A glutamate sits on a short loop of the bacterial ribonuclease VapC, beside helices that carry both hydrophobic and acidic side chains. This patch is our target, and the binder is a nanobody.

Target sequence: MAQSFFDTNVILYLLGEGPKADRAETLLAQGGVISVQVLNEALVNCRRKAKMSHEEAGEFLGAIRALCETRPLTEGTHDIGRALGTRYGFSVYDSMIVAAALEAGCETLWSEDMHDGLLVEGRLRIVNPFRPG

Starting nanobody: EVQLVESGGGLVQAGGSLRLSCAASGFTSIILKTGWYRQAPGKQRVVVASIGLAGSTYYPDSVKGRFTISRDNAKNTVYLQMNSLKPEDTAVYYCAKRPITRPFEYHWGQGTQVTVSS

Computed backbone of the complex, before any changes:
């Protein structure tokens, strides 16, 4: 079974309108995997950028948790992420997201902000779902 | 049971204004998108305004600058302010809401008639 992992921005496009929001809805309707870090980053953005109350953000993230399988972050995730950051030049938070996607056995990581098309460790492809064509 | 109830429709002369309201009840999930649609006789239902969860809005060119969607989350109500109305705006106006649950389908109200006389 091919599983997909969602980066934070894919989740956040659900808060908006337009073609990217529509695309994110299509992807999330299929289901997939996120990590606790994705939830935490989304919470920061809900509160700061979207100016949602704690209750509104909690309801949104609760709905995301119902749509997705949420994976924990462990010391193992951290170790993998640091190695990935060194090898591929990812930022710290991006490396931890990629690490979680690898640990979950995902074949695709949906992300707008990472290197589109990159094949990580021979088994996880980073894909920007919002690129035309 | 989910209910959407539109109000504020009626007869108005060209150039006039109306404000539609949509009161919602019975949703158990957060609402991802809210929109106003209209259907003229013999035509398909088309969007005239929508607002996303974080407040971003969309308007087609036919109403942009004349129509404004807004919401009051405390009252669970969404509004459509329609200014500079034209006879072409005559239609039944529907409120629609899409919760953040699969299959991400809109729930619809029963509609309110807007008639713009020349």
């Amino acid at each position: 079974m091919a599983q997909s992992f969602f980066d934070t921005n894919v989740i956040l496009y659900l808060l908006g309108e337009g073609p990217k929001a529509d695309r994110a809805e299509t992807l999330l309707a299929q289901g997939g995997v996120i990590s606790v870090q994705v939830l935490n980053e989304a919470l920061v953005n809900c509160r700061r950028k979207a100016k949602m109350s704690h209750e509104e953000a909690g309801e949104f993230l609760g709905a995301i948790r119902a749509l997705c399988e949420t994976r924990p972050l462990t010391e193992g995730t951290h170790d993998i992420g640091r190695a990935l950051g060194t090898r591929y030049g990812f930022s710290v938070y991006d490396s931890m997201i990629v690490a979680a996607a690898l640990e979950a056995g995902c074949e695709t990581l949906w992300s707008e902000d990472m290197h589109d098309g990159l094949l990580v460790e021979g088994r996880l492809r980073i894909v920007n779902p919002f690129r035309p064509g | 049971e989910v209910q959407l109830v539109e109000s504020g429709g009626g007869l108005v002369q060209a150039g006039g204004s109306l404000r539609l309201s949509c009161a919602a009840s019975g949703f158990t999930s957060i609402i991802l998108k809210t929109g106003w649609y209209r259907q003229a006789p013999g035509k398909q239902r088309v969007v005239v305004a929508s607002i996303g969860l974080a407040g971003s809005t969309y308007y087609p060119d036919s109403v942009k600058g004349r129509f404004t969607i807004s919401r009051d989350n405390a009252k669970n109500t969404v509004y459509l302010q329609m200014n500079s109305l034209k006879p072409e705006d005559t239609a039944v106006y529907y409120c629609a809401k899409r919760p953040i649950t699969r299959p991400f389908e809109y729930h619809w109200g029963q509609g309110t008639q807007v008639t713009v006389s020349s």

That loop glutamate is target E17. Numbering runs sequentially along each chain, with no antibody scheme. Every gain, loss and tie described here is estimated by computation, as is every structure, and none is measured. Each variant is built on the best design so far, the parent, and compared with it.

## Arginine in CDR3

What happens when R98G removes a binder side chain? The modelled interaction gets much weaker, and the parent stays. Binder R98 forms a salt bridge with target E25, and with glycine no reliable binding arrangement emerges. The lost charge pair is a plausible cause, though glycine may also loosen the loop.

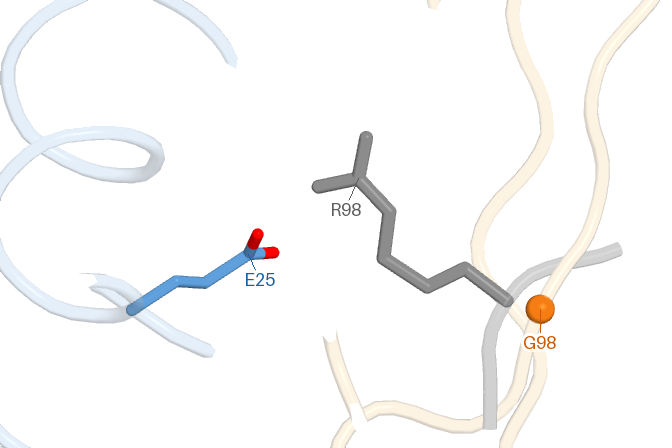
R98G beside target E25, with the old side chain gray, the new one orange and target residues blue. Each close-up shows one of several predicted models, with close polar atoms joined by dashes; some don't hold up in repeat predictions, and the text doesn't count them.

## Neighbours in CDR2

How does L53Y/A54D fare? It is more likely to bind, by the model, and becomes the parent. Binder Y53 keeps leucine's contacts with target L15 and M52, gives up target F60, and adds a hydrogen bond between its backbone and that of L15. Binder D54 holds L15 as alanine did, through packing and a backbone bond. Closer backbone pairing may help, but neither replacement can be credited alone.

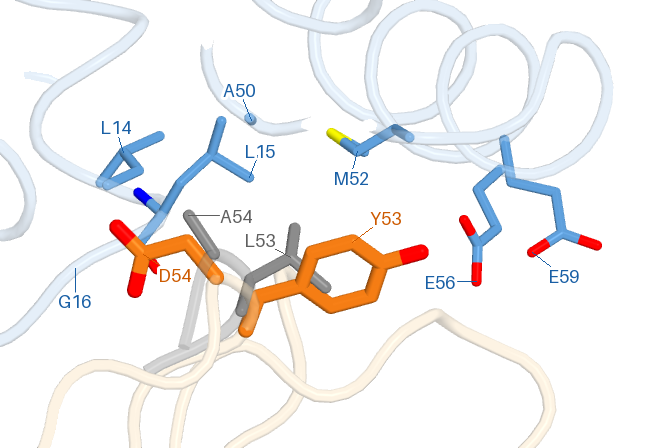
L53Y/A54D among target residues including L15, M52 and E56.

## One methyl group

Can something as small as G52A in CDR2 matter? Yes: the modelled interaction gets stronger, and alanine is carried forward. Glycine only grazes the target loop, whereas alanine rests against target G16 and E17. Its methyl group probably fills a small gap.

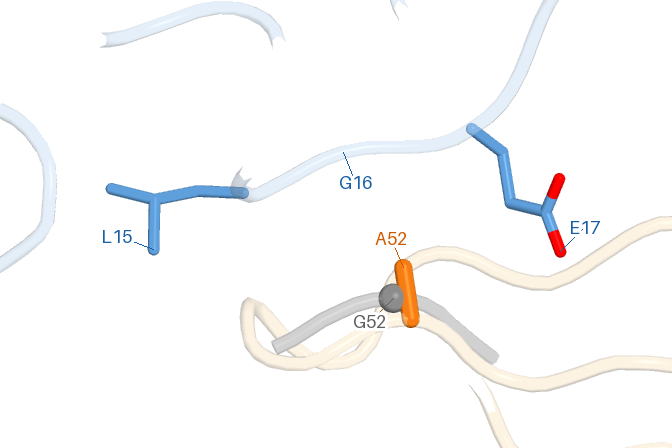
G52A next to target L15, G16 and E17.

## Two positive charges

What follows from K33Y/R102M, in CDR1 and CDR3? Predicted binding weakens, so we keep the parent. Binder K33 forms salt bridges with target E17 and D22, while tyrosine hardly reaches E17. Methionine retains arginine's contact with target L67 but cannot replace its hydrogen bonds to the backbone of target A29 and L67. Either loss could be responsible.

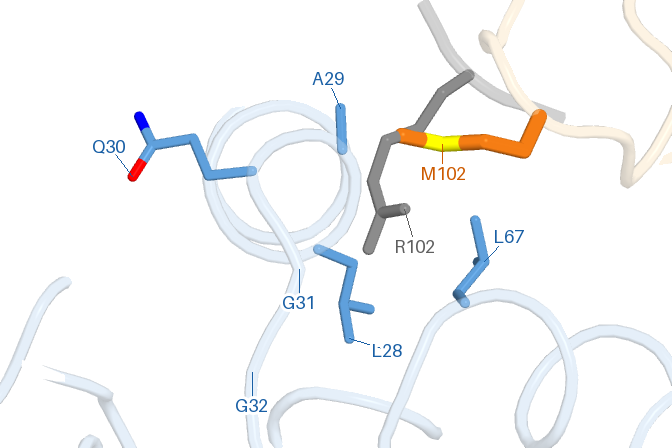
R102M with target residues including L28, A29 and L67.

## Proline in CDR3

Does P103A make a difference? The modelled interaction is essentially unchanged, and the parent stays. Neither proline nor alanine makes lasting contact with the target here. Elsewhere, gains and losses may cancel: binder F104 gains target L14, while binder L32 loses target E25 and binder R102 stops leaning on target A29.

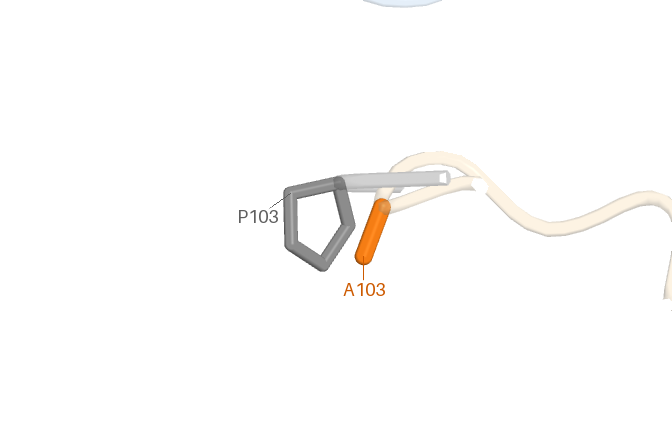
P103A, with no target residue near enough to draw.

## Threonine in CDR3

What would you expect of T101S? By the model it is more likely to bind, and it becomes the parent. Threonine merely brushes target L67 and serine has no stable partner, so local contacts do not explain the result. The effect may be indirect: binder I30 and I100 gain contacts around target E56 and E59, although binder L32 and I100 lose others.

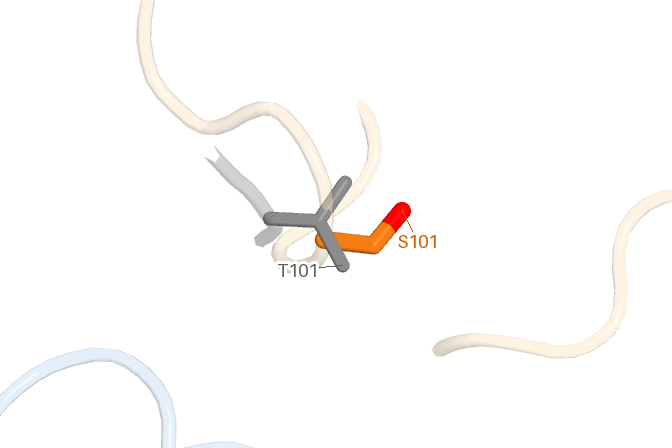
T101S, with the old binder laid onto the new pose and no target residue near enough to draw.

## Facing the target loop

How does the target receive A52E/D54Y? The variant is far less likely to bind, by the model, and is dropped. In the parent, binder A52 lies against target G16 and E17, and binder D54 pairs with the backbone of target L15. The variant cannot be placed with any certainty. Glutamate may crowd the loop and repel E17, but the tyrosine could also contribute.

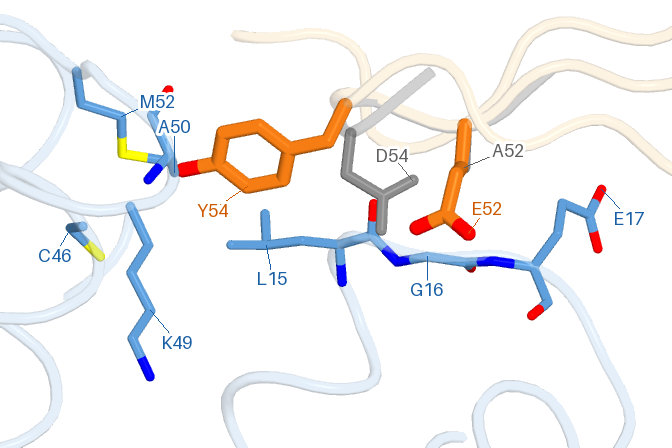
A52E/D54Y laid onto the earlier design's pose, near target L15, G16 and E17.

## Larger hydrophobic side chains

What does the added bulk of S29I/I100W do? It makes the modelled interaction much weaker, and the parent stands. Binder position 29 only skims target E59 either way. Binder I100 meets target E59, F60 and A63; tryptophan leaves E59, reaches target L14, I64 and L67, and hydrogen bonds to the F60 backbone. That wider reach does not explain a decline, though binder F104 loses target L28, perhaps through crowding.

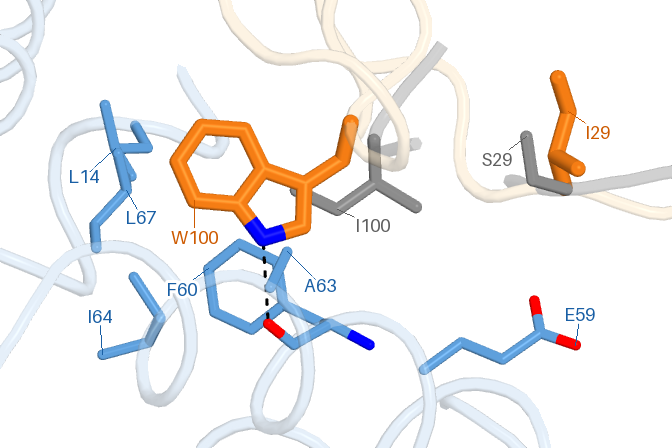
S29I/I100W with target L14, E59, F60, A63, I64 and L67.

## An isomer

And I100L, which just moves a branch? The modelled interaction weakens, so isoleucine stays. Like tryptophan, leucine leaves target E59 and reaches target I64 and L67. Binder I30 also loses its contacts with target E56 and E59, despite gains elsewhere. Isoleucine's shape may seat the binder better on this helix.

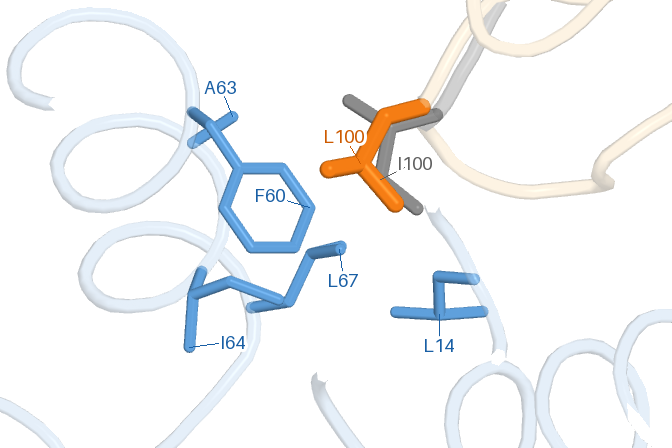
I100L near target F60, A63, I64 and L67, with the old binder laid onto the new pose.

## From ring to charge

With target E25 nearby, how does F104R in CDR3 do? It is less likely to bind, by the model, and is set aside. Phenylalanine lies across target E25, L28, A29 and L67. Arginine makes only glancing contact and forms no salt bridge, which suggests that this spot prefers a broad hydrophobic face.

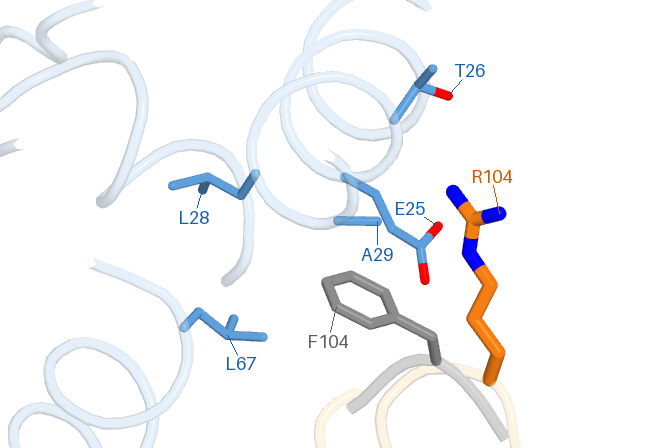
F104R with target E25, T26, L28, A29 and L67.

## Two serines

What comes of S29H/S56T? Predicted binding gets weaker, and both serines remain. Binder position 29 stays at the fringe, near target E59. Binder S56 hydrogen bonds to the backbone of target E17, whereas threonine simply rests against that residue, and binder K33 loses its salt bridge to target E25. These polar losses may be the cause, but the replacements are not tested separately.

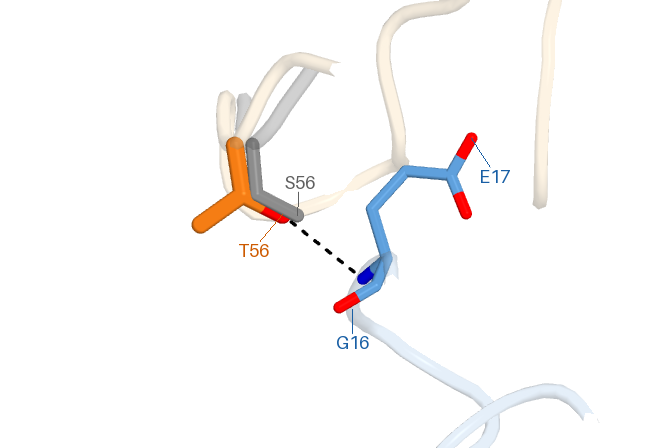
S56T beside target G16 and E17.

## Changes in CDR1 and CDR3

Which way does I30K/P103I go? The modelled interaction gets stronger, and both replacements enter the parent. At binder position 30, lysine gives up contacts with target M52, E59 and F60 but adds a salt bridge to target E56. At binder position 103, where proline scarcely meets target L67, isoleucine settles against F60 and L67. Charge pairing, new hydrophobic packing or both could account for the gain.

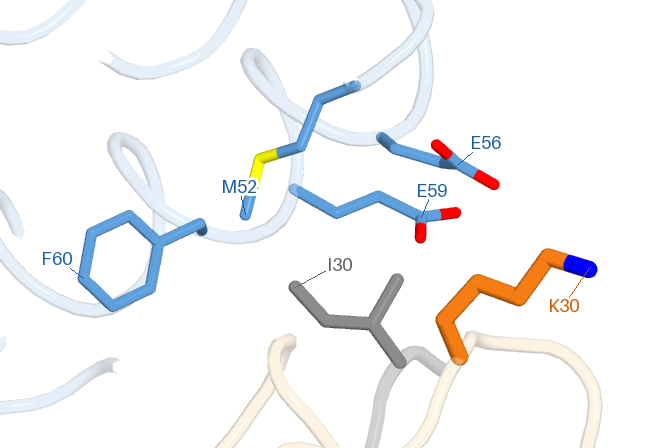
I30K with target M52, E56, E59 and F60.

## An acid and a ring

What about S29E/A52Y? Binding becomes far less likely, by the model, so the parent is retained. Binder E29 finds no steady partner. Binder Y52 trades alanine's contacts with target G16 and E17 for target L15, while binder Y53 loses its backbone bond and packing there. As with glutamate earlier, position 52 may lack room, although both tests include another replacement.

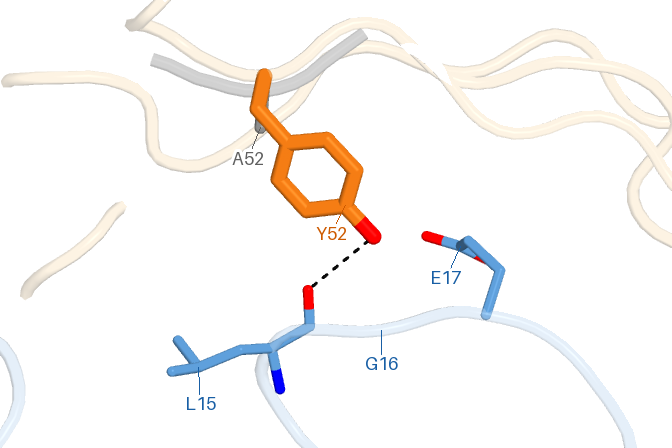
A52Y near target L15, G16 and E17, with the old binder laid onto the new pose.

## Revisiting starting residues

What if K30I/A52G restores two original residues? The modelled interaction gets weaker, and the parent keeps K30 and A52. Isoleucine still touches target E56 but cannot form the salt bridge, and glycine loses the snug fit against target G16 and E17. This agrees with the earlier G52A result but leaves lysine's own contribution unresolved.

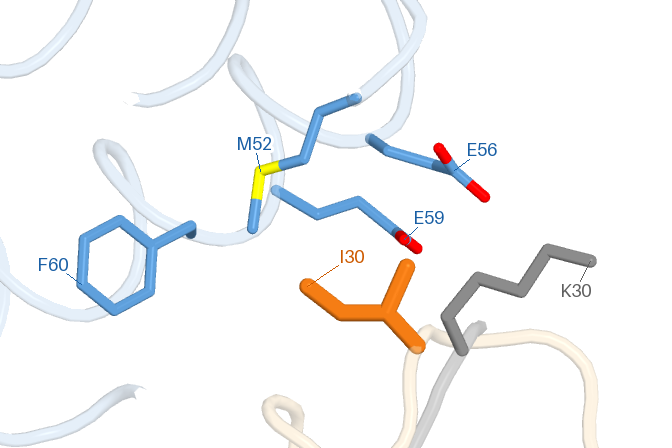
K30I with target M52, E56, E59 and F60.

## Leucine in CDR1

How does L32F, one hydrophobic residue for another, turn out? Predicted binding is much weaker, and leucine stays. Binder L32 nestles against target L15, while phenylalanine holds no consistent contact. Neighbouring binder K33 also loses its packing and salt bridge with target E17. New contacts from binder S29 and K30 to target E55 and E59 suggest that the ring shifts CDR1.

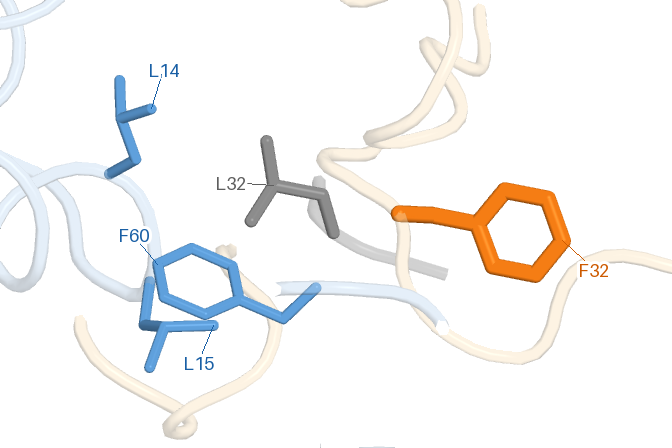
L32F near target L14, L15 and F60.

## What the target asks for

The best design carries I30K/G52A/L53Y/A54D/T101S/P103I. By the model it is far more likely to bind than the starting nanobody, and its interface is predicted with confidence.

Final sequence: EVQLVESGGGLVQAGGSLRLSCAASGFTSKILKTGWYRQAPGKQRVVVASIAYDGSTYYPDSVKGRFTISRDNAKNTVYLQMNSLKPEDTAVYYCAKRPISRIFEYHWGQGTQVTVSS

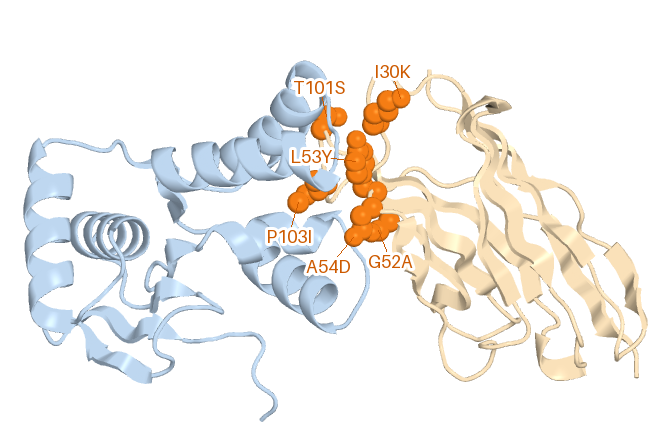
The whole final complex, with the target pale blue, the binder pale orange and side chains that differ from the start as orange spheres.

The predictions favor positive binder residues facing the target's glutamates: K33 at E17 and E25, R98 at E25 and, less certainly, K30 at E56. Around the target loop they favor a small alanine at binder position 52, hydrogen bonds from binder S50 and S56 to target E17, and backbone pairing of binder Y53 and D54 with target L15. Against the helices they favor hydrophobic side chains of particular shapes, namely binder L32, I100, I103 and F104, with serine at binder position 101 apparently helping indirectly.

In the binder, the predictions argue against glycine at 98, phenylalanine at 32, leucine at 100 and arginine at 104. Variants with paired replacements also caution against bulk at 52 or 100, and against giving up the polar contacts of K33, S56 and R102.